The target is Protein Abitram from Dictyostelium discoideum.

Target sequence: MRTLIERYYSQYYFIDTTITDPNLTEDQYVNQHTNELAVIGVAPSHPVLQQEISKIEFKENAINNEVSGVRKTGGFKLQSNTILCVITCSNGKEYFLRSCIKGKLLEINKELINNPSLLKTNHATSGFLAIVEPMIKDKFMENPGLIKFEEYHKLRNIPIQKGPVFLKDNTNDED

Starting nanobody, numbered sequentially along the chain: EVQLVESGGGLVQPGGSLRLSCAASGFTFSKYWMYWVRQAPGKGLEWVSEISPRGGYTKYPDSVKGRFTISRDNAKNTLYLQMNSLRPEDTAVYYCAKGSDFWEYTYGSADMDVRGQGTLVTVSS

This is the structural model for those sequences.
């Protein structure tokens, strides 16, 4: 009994434990696909989801990043704390979003540049930030700062949705 | 050369307010993260606040959150700390510090450049 994300992804969250404020909720998700690539995005707890977003800026090297074909040669190298993008809100607040893992940047979500609201409406899906090829693929929890799905929801007191996402979608049960 | 000059300290009663200023020169102020740190008698440096180069990101430890407000005026090359609801434990020499460039921010790094004489804040009845 699992969603598509649960079938094909291992779900992790990046919590910056170097901050002395245990209530800091600027969390990010890291979803590792079965092909080992990681999708990086904004976690449900992140305060930016409650803000009106004015723009999203990526590092110039990330925008111009080219990763070729079979070997995935080239590409912008990342440390876990590397800033990927800056979100500027209409009230002037800034939020800094990071790689979360050490690896190679394969792709940013360029749709966020032209449509920043996508981050809020679809943060876990089409509103992702980046796709990264991790340096540490085996024993993925050795990437620093990661916690697992259940631990995250316990830490942030966020209820886990029970049952499959597609189980009772009566609007979509046309046969 | 980088110079940071703090001012605005003084003697204040508990519950009172002060506004500290830091005049910056010798570097492009608007490109750098800036910090306030303090040193209480007999203690090490304690991080008090940080602000992004554009002023849109600020952060505080629990000890001062809700009472202190960092701000900057990039046109005047000046950093500010508004301190409200002051307590005796806020007594310290306050310093401003220059951080890293916008994209080179490394969270958790102690590589802050403290250069000024500081300004003494005394909170006492």
């Amino acid at each position: 009994m699992r969603t598509l994300i649960e079938r094909y992804y291992s779900q992790y969250y990046f919590i910056d434990t170097t901050i002395t404020d245990p209530n800091l909720t600027e969390d990010q998700y890291v979803n590792q696909h079965t092909n080992e690539l990681a999708v990086i995005g904004v976690a449900p707890s992140h305060p930016v989801l409650q803000q009106e977003i004015s723009k999203i800026e990526f590092k110039e090297n990330a925008i111009n990043n080219e990763v070729s074909g079979v070997r995935k040669t080239g590409g912008f190298k990342l440390q876990s704390n590397t800033i990927l993008c800056v979100i500027t809100c209409s009230n002037g607040k800034e939020y800094f979003l990071r790689s979360c893992i050490k690896g190679k940047l394969l792709e940013i979500n360029k749709e966020l540049i032209n449509n920043p609201s996508l981050l809020k409406t679809n943060h876990a899906t089409s509103g992702f930030l980046a796709i990264v090829e991790p340096m540490i693929k085996d024993k993925f929890m050795e990437n620093p700062g990661l916690i697992k799905f259940e631990e995250y929801h316990k830490l942030r007191n966020i209820p886990i949705q029970k049952g499959p996402v597609f189980l009772k979608d009566n609007t979509n049960d046309e046969d | 050369e980088v110079q940071l000059v703090e001012s605005g300290g003084g003697l204040v009663q508990p519950g009172g307010s002060l506004r500290l200023s830091c005049a910056a020169s010798g570097f492009t102020f608007s490109k750098y993260w800036m910090y306030w740190v303090r040193q209480a008698p007999g203690k090490g440096l304690e991080w008090v606040s940080e602000i992004s180069p554009r002023g849109g990101y600020t952060k505080y430890p629990d000890s001062v959150k809700g009472r202190f407000t960092i701000s900057r005026d990039n046109a005047k090359n000046t950093l500010y700390l508004q301190m409200n609801s002051l307590r005796p434990e806020d007594t310290a020499v306050y310093y401003c510090a220059k951080g890293s460039d916008f994209w080179e921010y490394t969270y958790g790094s102690a590589d802050m450049d403290v250069r000024g004489q500081g300004t003494l804040v005394t909170v006492s009845s």

All structures and binding effects here are model predictions, so experiments might show otherwise.

## Trial 1: G56K

Should we expect G56K, in the binder's CDR2, to boost binding? No, expect little change. Lysine keeps the backbone-to-backbone hydrogen bond that glycine makes with target E94 and rests against that residue. Nearby, binder S52 loses its hydrogen bond to target E94, while binder Y57 gains one to target E26. These changes may cancel out, and the starting design remains the baseline.

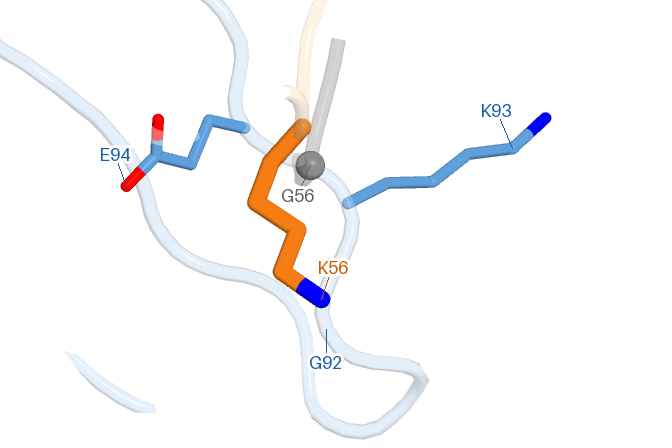
G56K beside target G92, K93 and E94, with the old side chain gray, the new one orange and the target blue. Dashes in these pictures mark polar contacts in a single prediction; the description keeps to bonds found in a majority of the models.

## Trial 2: W103D

Where does the CDR3 variant W103D stand relative to the baseline? Behind it in predicted binding. The tryptophan lies against target F58, K59, I83, C85 and V86, whereas aspartate finds no lasting partner and the binder shifts. A small, charged side chain probably suits this largely hydrophobic patch poorly, so W103 stays.

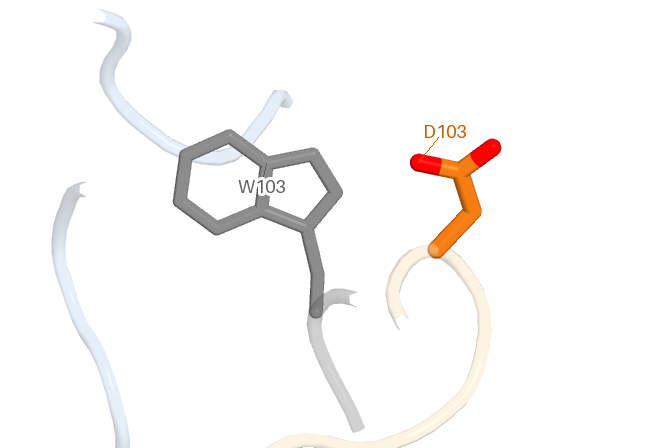
W103D, with the old binder laid onto the new pose and no target residues drawn.

## Trial 3: S100T and Y107W

Do S100T and Y107W, both in CDR3, make the binder stickier? No, it is predicted to be about equally sticky. Neither residue at position 100 holds a target contact. Binder Y107 only grazes target D16, T18 and R98, while tryptophan settles against all three, plus F14 and N81. The added contact brings no evident benefit, and neither mutation is kept.

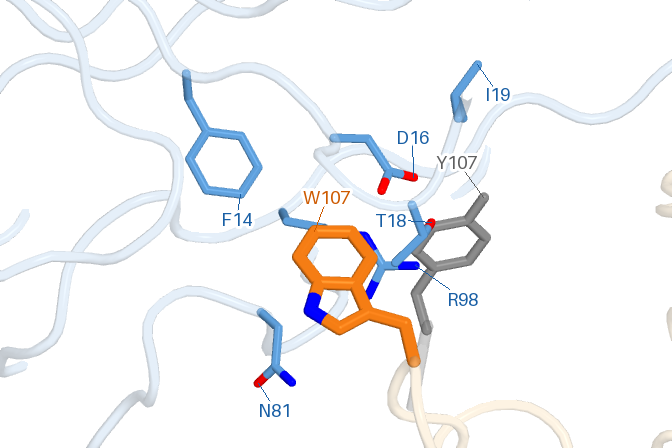
Y107W among target F14, D16, T18, I19, N81 and R98.

## Trial 4: Y105S

Is weaker binding predicted for Y105S in CDR3? No, better binding is expected. Tyrosine leans on target I83 and R98, which serine hardly reaches. In CDR2, however, binder Y57 gains a hydrogen bond to target E26, and binder K59 forms a salt bridge with target D16. Removing the ring may let the binder seat better elsewhere. Y105S joins the baseline.

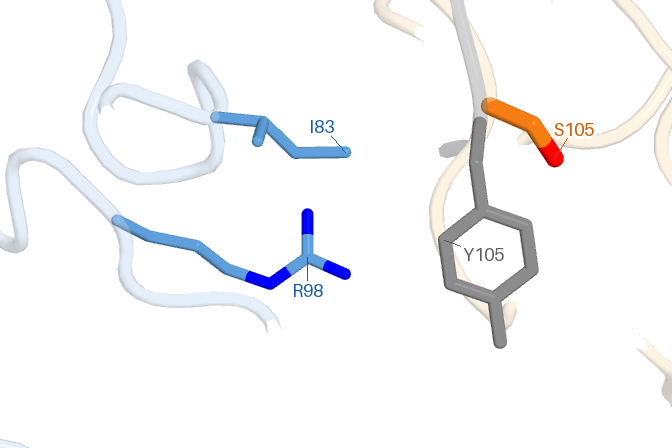
Y105S beside target I83 and R98.

## Trial 5: W103Q

Should we expect a boost from W103Q? No, expect binding to decline. Glutamine gives up the tryptophan's contacts with target F58, K59, I83 and C85, and hydrogen-bonds to the backbone of target E60 instead. The binder moves, and its E104 loses a salt bridge to target K59. Since a neutral replacement also falls short, the missing ring probably matters beyond any effect of charge. W103 is retained.

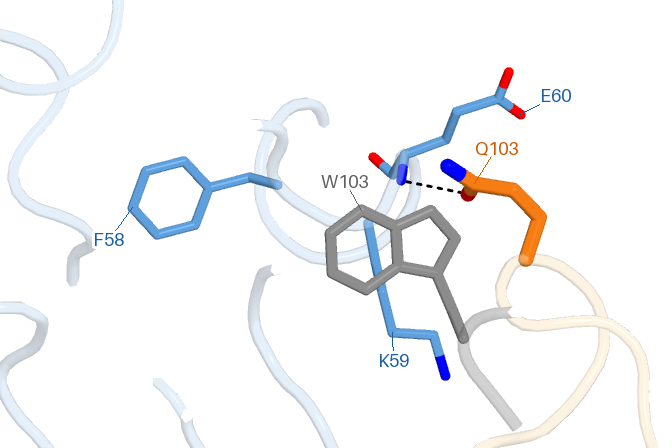
W103Q near target F58, K59 and E60, with the old binder laid onto the new pose.

## Trial 6: S105Y and Y107W

Where does a variant with S105Y and Y107W stand? Its predicted binding falls behind the baseline, so both are dropped. Tyrosine returns to target I83 and R98, and tryptophan covers target F14, D16, N81 and R98. Meanwhile, binder Y57 lets go of target E26, and binder R54 loses its salt bridge to target E94. The tyrosine is the likelier cause, since replacing it alone helps in trial 4.

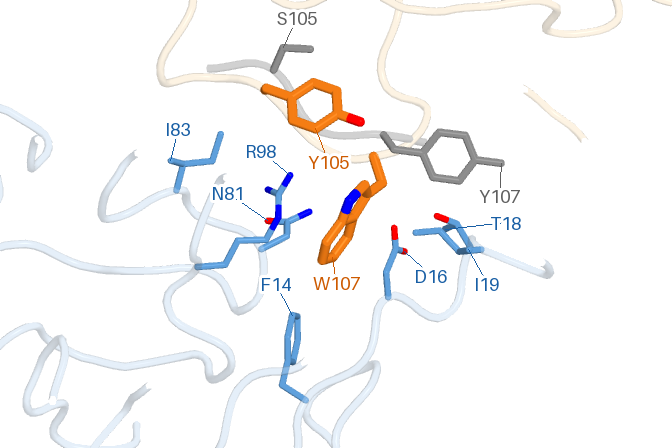
S105Y and Y107W with target F14, D16, N81, I83 and R98.

## Trial 7: K59R, S100T and S105H

Do K59R in CDR2 and S100T and S105H in CDR3 make the binder stickier? Yes, it is modelled as stickier, and all three enter the baseline. Histidine hydrogen-bonds to target R98 through both backbone and side chain, where serine only brushes it. Arginine keeps the lysine's contact with target I19 but lacks its salt bridge to target D16, and binder T100 has no steady partner. The new hydrogen bonds are a plausible explanation, though no mutation is tested alone.

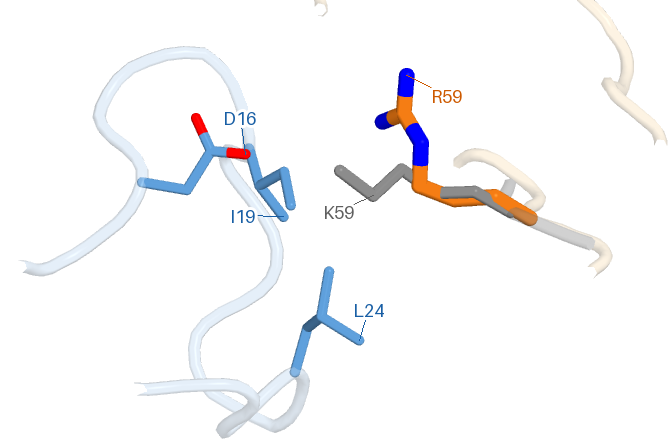
K59R near target D16, I19 and L24.

## Trial 8: K65Y

Is weaker binding expected from the framework mutation K65Y? No, comparable binding is predicted. Lysine forms a salt bridge with target D21, and tyrosine puts no stable contact in its place. That charge pair therefore seems to contribute little here. The baseline is unchanged.

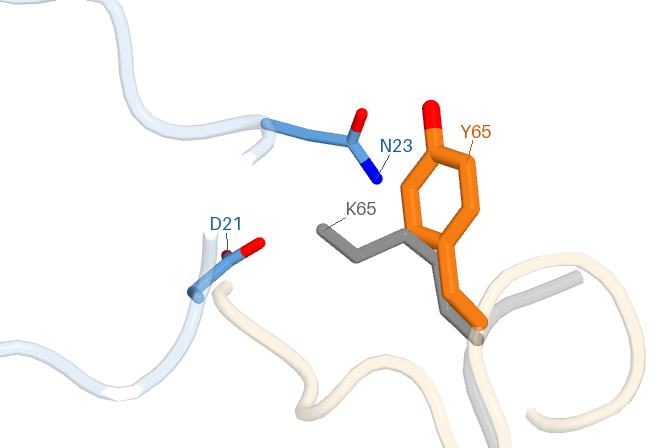
K65Y near target D21 and N23.

## Trial 9: D62N, K65Y and Y107W

Should we expect D62N, K65Y and Y107W together to boost binding? No, expect much the same. In the framework, asparagine removes a negative charge near target D21 and hydrogen-bonds to target T20 and D21, while tyrosine trades the lysine's salt bridge for a hydrogen bond. Tryptophan adds target F14 and N81 to the contacts at position 107. The contacts do not explain why no gain follows, and the baseline stands.

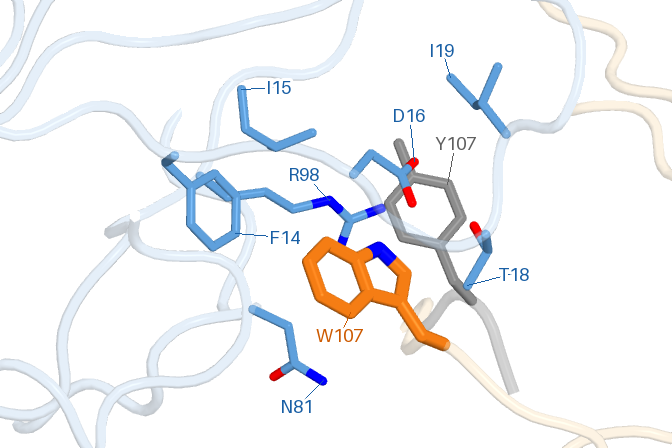
Y107W among target F14, D16, T18, N81 and R98.

## Trial 10: D62N and K65Y

Where do just D62N and K65Y leave the binder? Level with the baseline in predicted binding. Asparagine now touches target P22, and tyrosine lies along target D21, P22 and N23, hydrogen-bonding to the last. Removing both a repulsion and an attraction near target D21 may be an even trade. The pair is not kept.

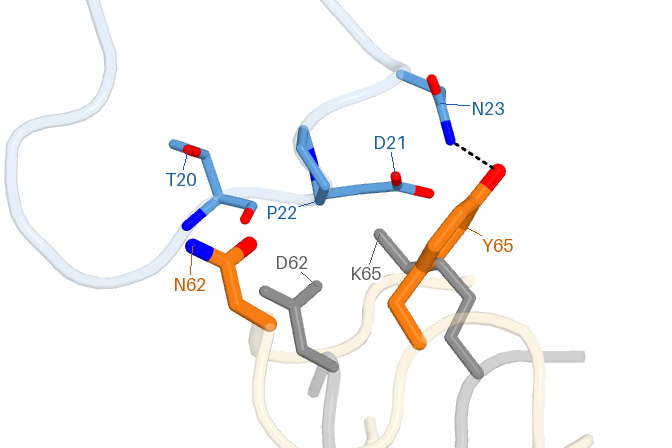
D62N and K65Y beside target T20, D21, P22 and N23.

## Trial 11: R59Y and F102I

Do R59Y in CDR2 and F102I in CDR3 make the binder stickier? No, it is predicted to be far less sticky. Tyrosine still meets target I19 and adds L24, while isoleucine touches target V86 and F96 as phenylalanine does. However, binder R54 loses its salt bridge to target E94, and target E26 swaps its hydrogen bond from binder Y57 to Y107. The lost positive charge or the lost aromatic ring could be responsible, and both mutations are discarded.

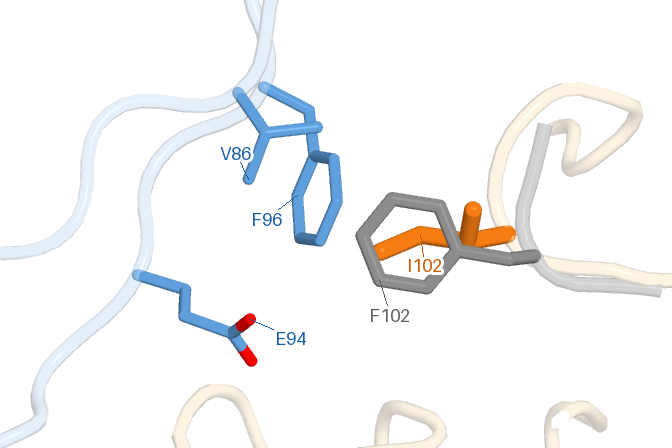
F102I beside target V86, E94 and F96.

## Trial 12: D62N and Y107W

Is weaker binding predicted with D62N and Y107W? No, slightly better binding is expected, and both join the baseline. Asparagine rests against target D21 without aspartate's like charge. Tryptophan keeps target D16 and R98 and exchanges T18 for F14. Unlike trial 9, this variant retains binder K65, so easing the repulsion while keeping that salt bridge may help, though neither mutation can take sole credit.

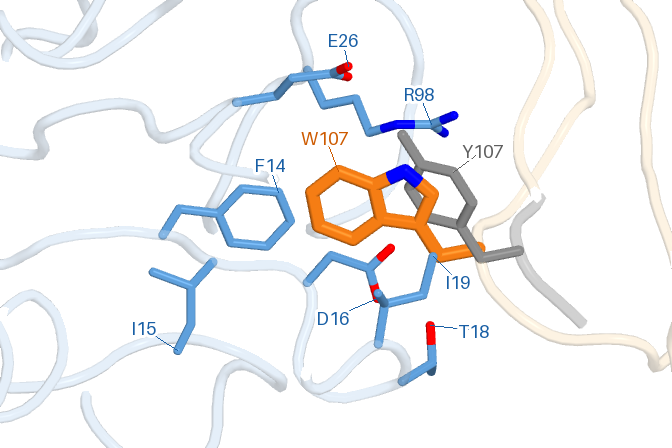
Y107W among target F14, D16, T18, E26 and R98.

## Trial 13: W103V

Should we expect W103V to boost binding? No, expect a steep decline. Valine reaches only target K59, losing F58, I83 and C85. Hydrophobic character alone is apparently not enough: together with aspartate and glutamine, valine suggests that this patch needs a broad side chain. The baseline keeps W103.

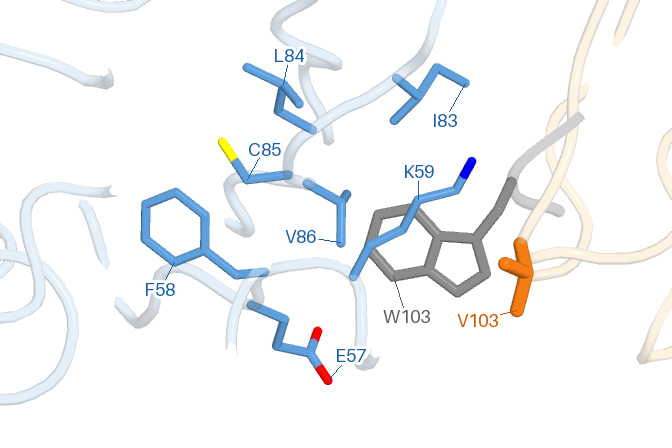
W103V near target F58, K59, I83, C85 and V86.

## Trial 14: R59Q, H105W and T106E

Where does the variant with R59Q, H105W and T106E stand? Far behind the baseline in predicted binding, so it is set aside. In the baseline, binder R59 now forms a salt bridge with target D16, binder H105 hydrogen-bonds to target R98, and binder T106 in CDR3 touches target N81. The variant cannot be placed reliably on the target, so its contacts cannot tell us which mutation matters.

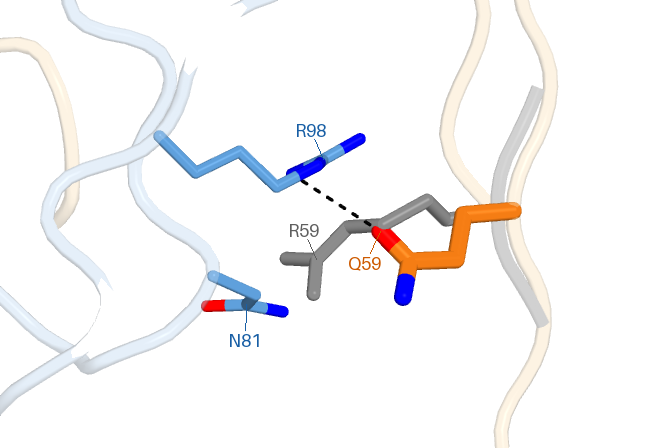
R59Q with target N81 and R98, the old binder laid onto the new pose.

## What the predictions favor

The best design comes from trial 12. It carries K59R, D62N, S100T, Y105H and Y107W, and is predicted to bind far better than the start.

Final sequence: EVQLVESGGGLVQPGGSLRLSCAASGFTFSKYWMYWVRQAPGKGLEWVSEISPRGGYTRYPNSVKGRFTISRDNAKNTLYLQMNSLRPEDTAVYYCAKGTDFWEHTWGSADMDVRGQGTLVTVSS

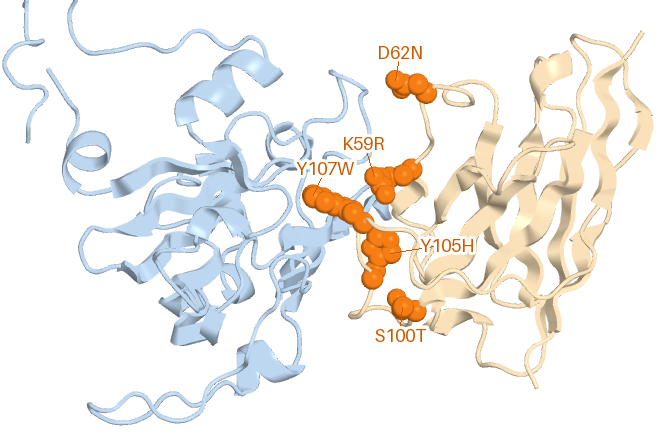
The final complex, with the target pale blue, the binder pale orange and the changed side chains as orange spheres.

The predictions most clearly favor tryptophan at binder position 103, spread across target F58, K59, I83 and C85. Alongside it, the best design keeps aromatic W33, Y57 and F102 against target F96. Its CDR2 supplies polar partners: S52, R54 and the backbone of G56 for target E94, Y57 for target E26, and a positive side chain at 59 for target D16.

At binder position 105, the predictions prefer serine to tyrosine, and the best combination uses a histidine that hydrogen-bonds to target R98. Neutral N62 with W107 offers a small further gain when K65 is kept. The predictions argue against shrinking W103, against pairing R59Y with F102I, and against combining R59Q, H105W and T106E. Extra contacts alone, whether around target D21 or from binder position 107, do not reliably improve predicted binding.